# Fitting a minibinder to an InsJ-like helix-turn-helix protein

An arginine on a strand of the target places a positive charge beside a patch of leucines, so a binder meets charged and oily surfaces side by side. The target is the insertion element IS150 protein InsJ-like helix-turn-helix domain-containing protein.

Target sequence: MKIVLDLDVRIKEGILVLKTSSGRTLIFPKDHVVQKKIQMVTLAELSDMTIEEICELFNYRTRKSYYDIRRCVLQNNIEALLPKKTGPKNAPKRTPELEKRVIQLRLTTDKNMYQMTRILNQEGFPVKSRLVAQILNNYGISKKKSLQKK

The starting binder, with 66 residues and three helices: MADEFVKKLFEIYKKLIKKFGKQFLKSFIQSPEFLIDASKDKKFSEEFEKEFRKFIREVEEEIKKQ

Predicted structure:
């Protein structure tokens, strides 16, 4: 069933912005790829936006790309939603425990990746900041490189 | 009704929390609340909120066992 959602949906420079008529705003930075893919499918399944509108908004040339992502979401396949790696291969120290801790730190603190690296080493993860940045990028939760923060 | 998709949406959220920890939840909780605020369909809002509260309770129970 589709419902009418009172939303203004925009993407500006890879940043997804959702705004209601009541002024409530939800922002997804461009590094939040998994979150944006889930939100794209949610909008398509629950709102009256057409697949053509969704593809145009999220910059997909074909509906096949949308349906491939939709399949992953509906099959609970979050590994397939992860961005493809564009940098070096995984380091030998990249464990599921490390990944979980890096993500927790980003979501619960305002630490930058160098501060996170120090915390991780203190907790017994012998890692360097490059691996921390790589993990954050792979999960789409890299911090914006802006001096102004809320 | 969109209840089948809504249930699958919260199953994905649970899998993400299991993989990445409870703090990941904060970035996703705003999306369900945002959709409830954006919707003018009372029946959808009631059903969605029911599934959302069930999801929150299941997550809280899982966290307590840790």
């Amino acid at each position: 069933m589709k419902i009418v959602l009172d939303l203004d949906v925009r993407i500006k420079e890879g940043i997804l912005v959702l705004k209601t008529s009541s002024g409530r705003t939800l922002i997804f930075p461009k590094d939040h790829v998994v979150q944006k893919k889930i939100q794209m499918v949610t909008l398509a399944e629950l709102s009256d936006m057409t697949i053509e509108e969704i593809c145009e908004l999220f910059n997909y040339r074909t509906r096949k790309s949308y349906y491939d992502i939709r399949r992953c979401v509906l099959q609970n396949n979050i590994e397939a939603l992860l961005p493809k790696k564009t940098g070096p291969k995984n380091a030998p120290k990249r464990t599921p425990e490390l990944e979980k801790r890096v993500i927790q730190l980003r979501l619960t603190t305002d630490k930058n990746m160098y501060q996170m690296t120090r915390i991780l080493n203190q907790e017994g993860f012998p890692v360097k900041s490059r691996l921390v940045a790589q993990i954050l990028n792979n999960y789409g939760i890299s911090k914006k490189k802006s001096l102004q923060k809320k | 009704m969109a209840d089948e998709f809504v249930k699958k949406l919260f199953e994905i959220y649970k899998k993400l929390i299991k993989k990445f920890g409870k703090q990941f939840l904060k970035s996703f909780i705003q999306s369900p609340e945002f959709l409830i605020d954006a919707s003018k369909d009372k029946k959808f809002s009631e059903e969605f909120e029911k599934e959302f509260r069930k999801f929150i309770r299941e997550v809280e129970e899982e966290i307590k066992k840790q």

Every structure and binding outcome here is computed rather than measured. Each round makes replacements in the template, the best binder so far.

## Round 1

Do I12L, F34L and L35F favour binding or disfavour it?

Prediction: They favour it strongly. In helix 2, L35 only grazes the target, whereas F35 rests against target L5, L7, T42, L43 and L46. The smaller L34 keeps target L7, L18, T20 and R24. In helix 1, L12 gives up a backbone hydrogen bond to target N76 but reaches target I38, V73 and I78. Fuller hydrophobic packing probably helps, though no single replacement can take the credit. This variant becomes the template.

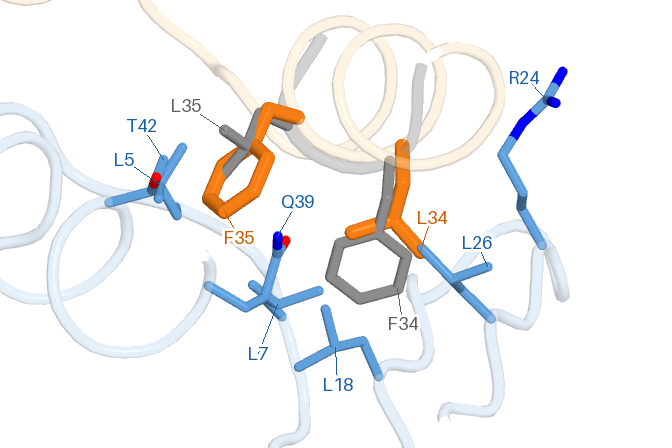
F34L and L35F near target L5, L7, L18 and T42, with the old binder laid onto the new pose; old side chains are gray, new ones orange and target residues blue. Only one of the repeated predictions is pictured each time, with dashes for its possible hydrogen bonds; the text counts only contacts that most of the models share.

## Round 2

Is the F24G, Q30W, A38H, K40I variant better, worse or tied?

Prediction: Far worse. No reliable complex emerges. The template's A38 lies against target L5 and L7 and pairs its backbone with target D6, so histidine may not fit. Glycine also removes the ring that meets target V34 and Q35.

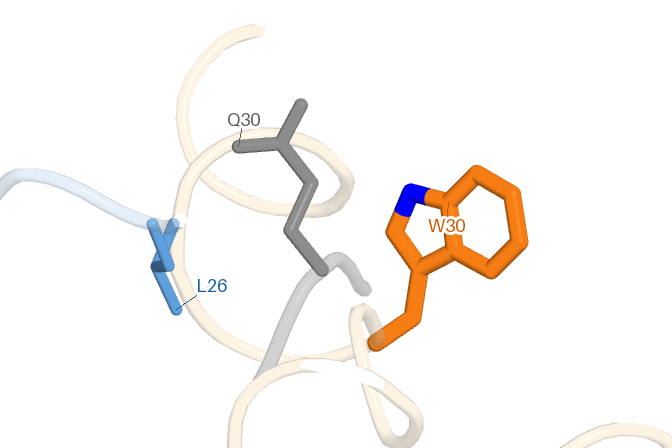
Q30W beside target L26, overlaid on the template's pose.

## Round 3

Would you expect L16K, F35V and D41N to help the binder engage?

Prediction: No, they should hinder it greatly. The binder's placement becomes uncertain. Valine is probably too short for the patch F35 covers, and lysine brings charge to where L16 meets target I78.

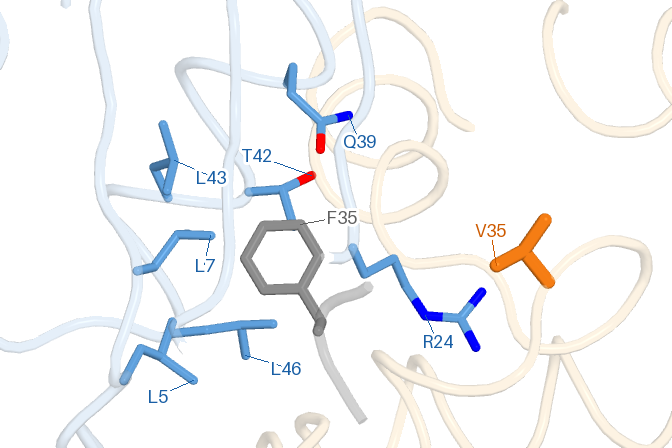
F35V near target L5, T42, L43 and L46, overlaid on the template's pose.

## Round 4

Do F5W, L12I and F24A favour or disfavour binding?

Prediction: They disfavour it strongly. W5 keeps the same neighbours as F5, but I12 touches only target V73 and L74, and A24 loses target V34 and Q35. Thinner packing may explain the drop; tryptophan's own effect is unresolved.

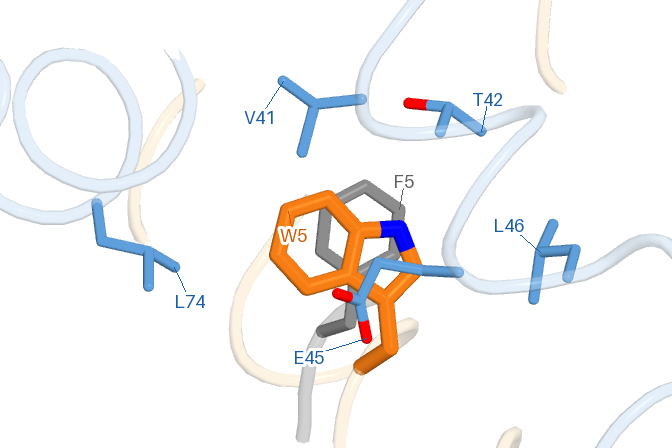
F5W among target V41, T42, E45, L46 and L74.

## Round 5

Which tag suits A2F, L12D and L16K: better, worse or tie?

Prediction: Worse, by a wide margin. The model cannot settle on a complex. Both template leucines meet target I78, and burying charges in their place is likely costly.

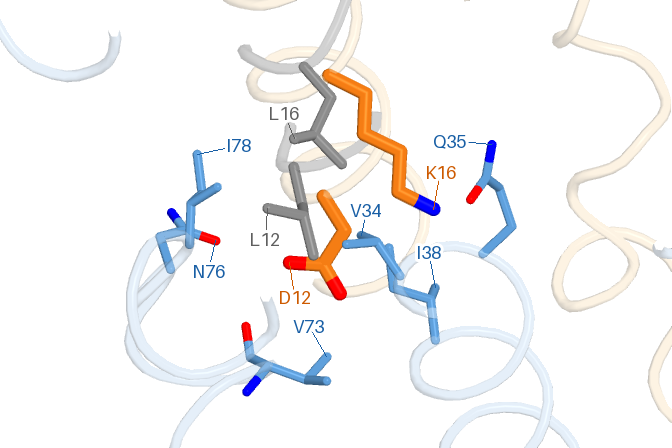
L12D and L16K near target I38, V73 and I78, overlaid on the template's pose.

## Round 6

Should K8N, L16K, K19G and F35L help engagement?

Prediction: No, they should hinder it severely. No dependable pose remains. Position 35 reverts to the leucine that scarcely reaches the target, position 16 gains a charge, and glycine may loosen helix 1.

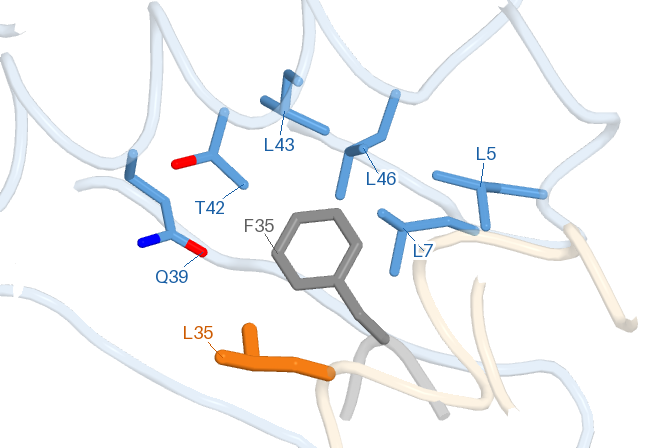
F35L near target L5, T42, L43 and L46, overlaid on the template's pose.

## Round 7

Is binding favoured or disfavoured by F5E, F20L and Q30Y?

Prediction: Strongly disfavoured. The docking is unresolved. Glutamate replaces a ring lying on target V41, L46 and L74, and could also be repelled by target E45.

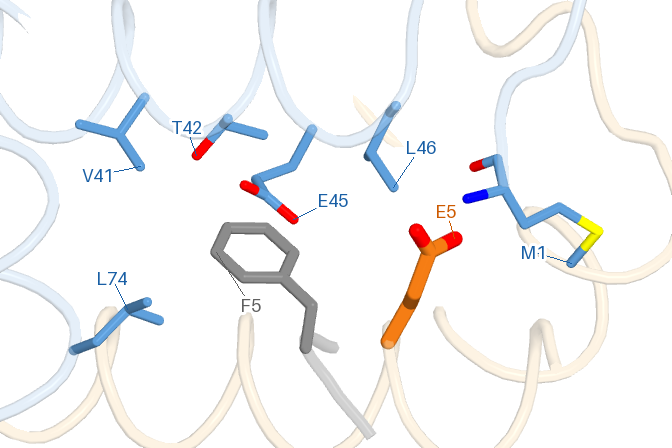
F5E near target V41, E45, L46 and L74, overlaid on the template's pose.

## Round 8

Is the F5L, L16G, K26R, F35P variant better, worse or tied?

Prediction: Much worse. It has no convincing placement. Hydrophobic side chains shrink at binder positions 5, 16 and 35, while glycine and proline may destabilise their helices.

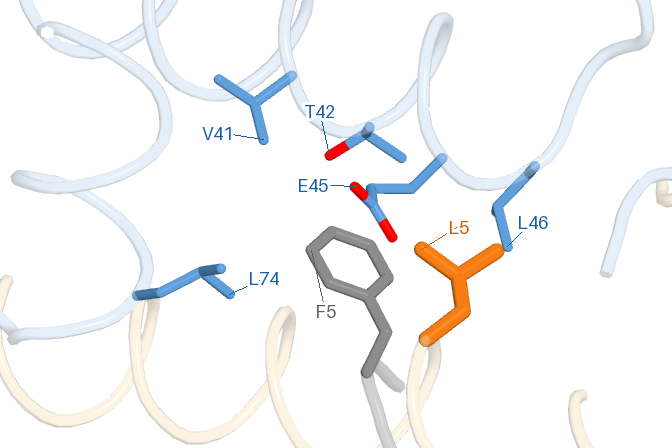
F5L near target V41, T42, L46 and L74, overlaid on the template's pose.

## Round 9

Would F20E, Q23D and F35Y help the binder engage?

Prediction: No, they should hinder it greatly. The pose is unreliable. Glutamate puts charge where F20 meets target I78, L107 and I141, and tyrosine's hydroxyl may suit the largely nonpolar surroundings of F35 poorly.

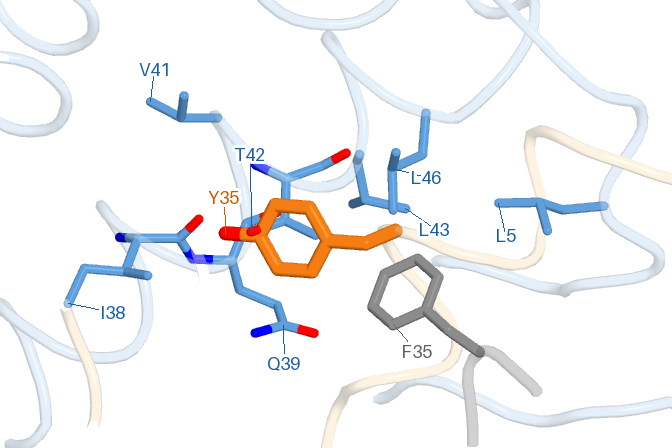
F35Y near target L5, T42, L43 and L46, overlaid on the template's pose.

## Round 10

Do K15S, K19R, F24W and S45K favour or disfavour binding?

Prediction: They favour it. S15 hydrogen-bonds to target N76, and R19 trades contact with target L107 for a salt bridge to target E79. W24 keeps target V34 and Q35 and adds a hydrogen bond to the target's Y139 backbone, which a phenylalanine ring cannot offer. K45 makes no lasting contact. The new polar links plausibly share the credit, and all four replacements join the template.

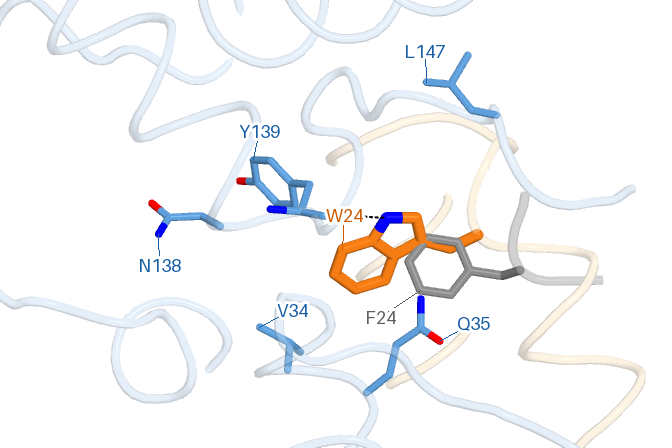
F24W beside target V34, Q35 and Y139.

## Round 11

Which tag fits E33D, L34M and D41Q: better, worse or tie?

Prediction: Far worse. No trustworthy complex forms in the model. Shortening E33 may strain its salt bridge to target R24, and methionine may fit the leucine patch less well, but the cause is unclear.

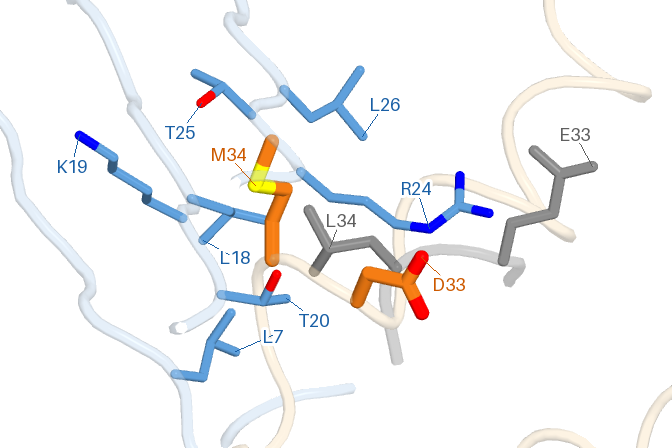
L34M and E33D near target L7, L18 and R24, overlaid on the template's pose.

## Round 12

Would you expect A2I, Y13E and S31T to help engagement?

Prediction: Yes, they should help. I2 reaches target M1 and L46, where alanine offers little. T31 rests against target Q39 in place of serine's hydrogen bond. E13 loses tyrosine's bond to that glutamine and most contact with target I38, so added packing may outweigh these losses. All three are carried forward.

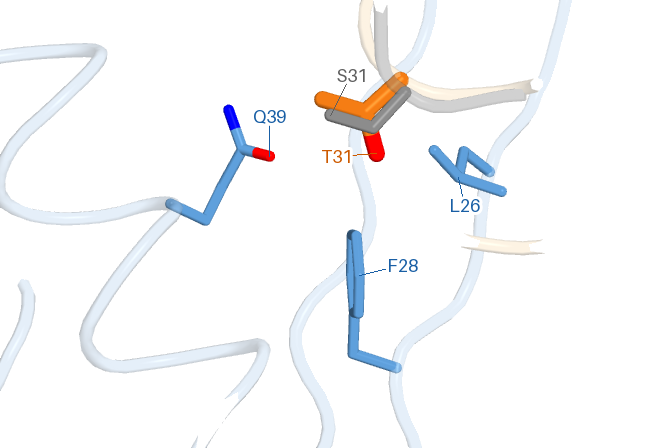
S31T beside target L26, F28 and Q39.

## Round 13

Do M1V, L16I and F44L favour or disfavour binding?

Prediction: They disfavour it strongly. In helix 3, L44 keeps target I3 but swaps target L46 for M1, while binder F48 picks up L46. I16 still meets target I78. These modest shifts do not readily explain so large a drop.

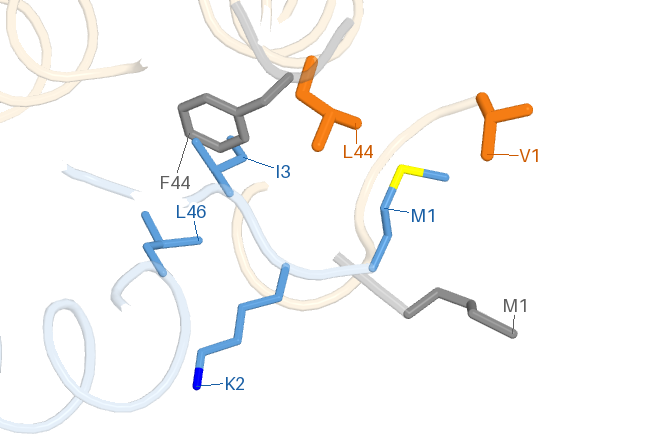
F44L and M1V near target M1, I3 and L46.

## Round 14

Is the K26M, L34R, F44Y variant better, worse or tied?

Prediction: Much worse. R34 leaves target L7 and L18 and sits near the like charge of target R24, probably costing more than its hydrogen bond to the target's T25 backbone repays. Y44 also loses target L46.

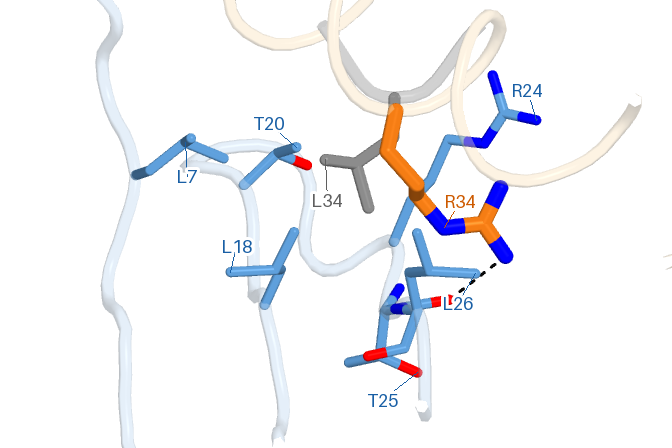
L34R among target L7, L18, R24 and T25.

## Round 15

Should K8Y, L12V, S15P and L16K help the binder engage?

Prediction: No, they should hinder it severely. The binder finds no clear position. Proline removes the hydroxyl that bonds to target N76 and may kink helix 1, just where both leucines are lost.

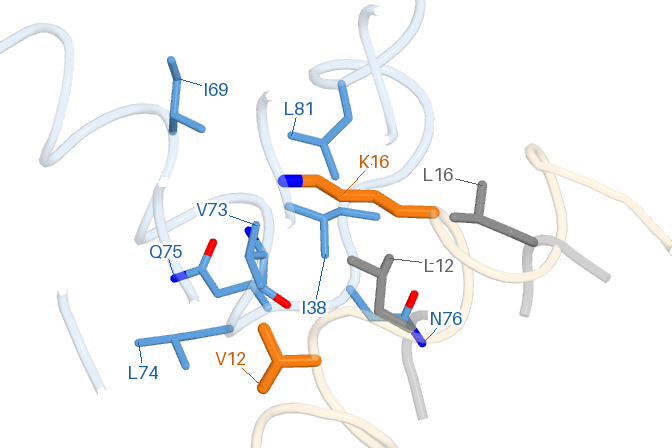
L12V and L16K near target I38, V73, N76 and L81, overlaid on the template's pose.

## Round 16

Is binding favoured or disfavoured by F5M, L25A and E33L?

Prediction: Disfavoured. M5 keeps target E45 and L74 and gains R70, but loses V41, T42 and L46. L33 cannot form the salt bridge to target R24. Either loss could matter; position 25 has no stable target contact before or after.

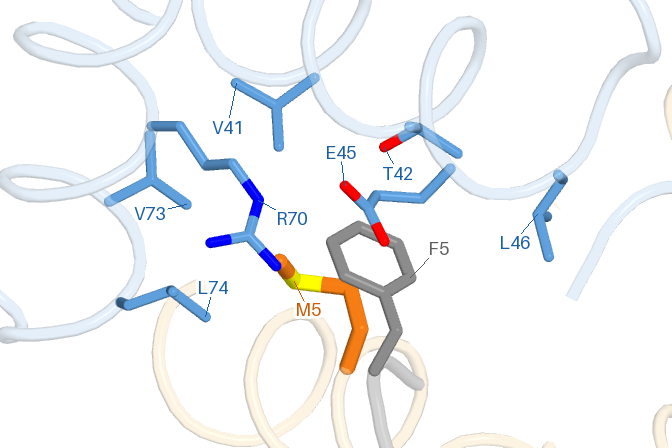
F5M among target V41, E45, L46, R70 and L74.

## Round 17

Which tag suits S15P, D37E and F44Y: better, worse or tie?

Prediction: Far worse. E37 gains a salt bridge to target R24 but drops the hydrogen bond to target T20. P15 loses the bond to target N76, nearby L12 loses target I38 and L81, and Y44 loses target L46. One new charge pair apparently cannot compensate.

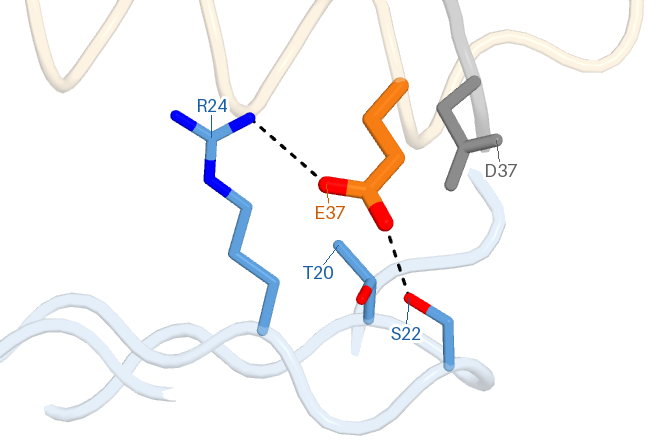
D37E beside target T20, S22 and R24.

## Round 18

Would M1W, S15W and T31Y help engagement?

Prediction: No, they should hinder it greatly. The modelled complex is unreliable. Bulky rings may crowd target N76 and Q39, which the template meets with small side chains.

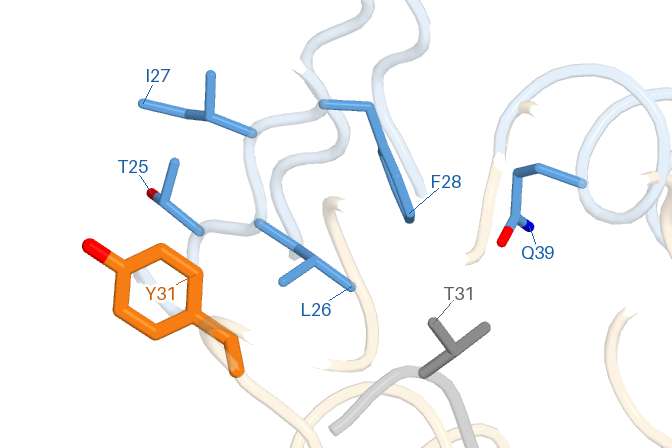
T31Y near target L26, F28 and Q39, overlaid on the template's pose.

## Round 19

Do L9K, L16Q, L25V and D41Q favour or disfavour binding?

Prediction: They disfavour it strongly. No firm pose emerges. Polar residues replace leucines facing target I38, T42 and I78, probably weakening the hydrophobic face of helix 1.

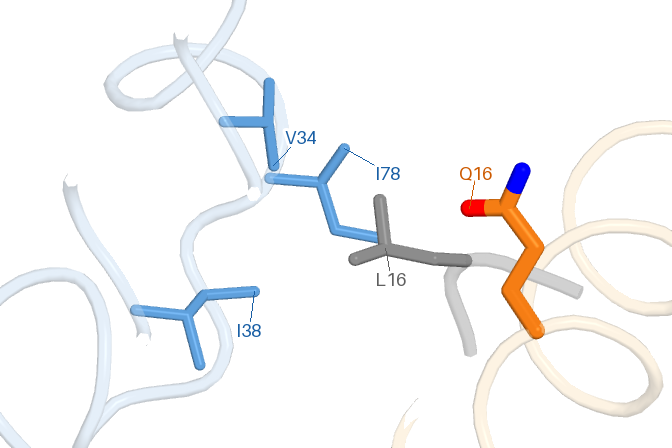
L16Q near target V34, I38 and I78, overlaid on the template's pose.

## What this target wants

The best design comes from round 12 and is predicted to bind far better than the start. It carries A2I, I12L, Y13E, K15S, K19R, F24W, S31T, F34L, L35F and S45K.

Its sequence: MIDEFVKKLFELEKSLIKRFGKQWLKSFIQTPELFIDASKDKKFKEEFEKEFRKFIREVEEEIKKQ

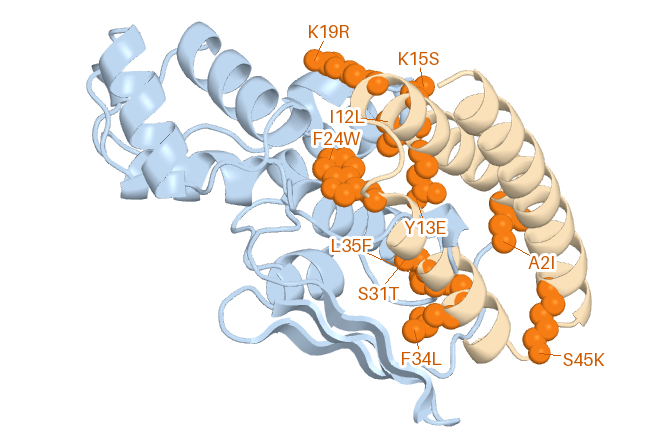
The whole complex, with the target pale blue, the binder pale orange and side chains that differ from the start as orange spheres.

Because replacements always come in groups, each position's preference is an inference. The predictions favour a broad hydrophobic face: binder I2, F5, F35 and F44 around target L46, leucines at 12 and 16 against target I38, V73 and I78, L34 on the target's strand leucines, and a large aromatic at 24 against target V34.

Around that face, they favour matched polar partners: S15 for target N76, R19 for target E79, E33 for target R24, and D37 for target T20 and S22. Small side chains seem to suit binder positions 31 and 38.

They disfavour variants that put charge on the hydrophobic face, shrink or hydroxylate its phenylalanines, crowd its small residues, or place glycine or proline in the contacting helices.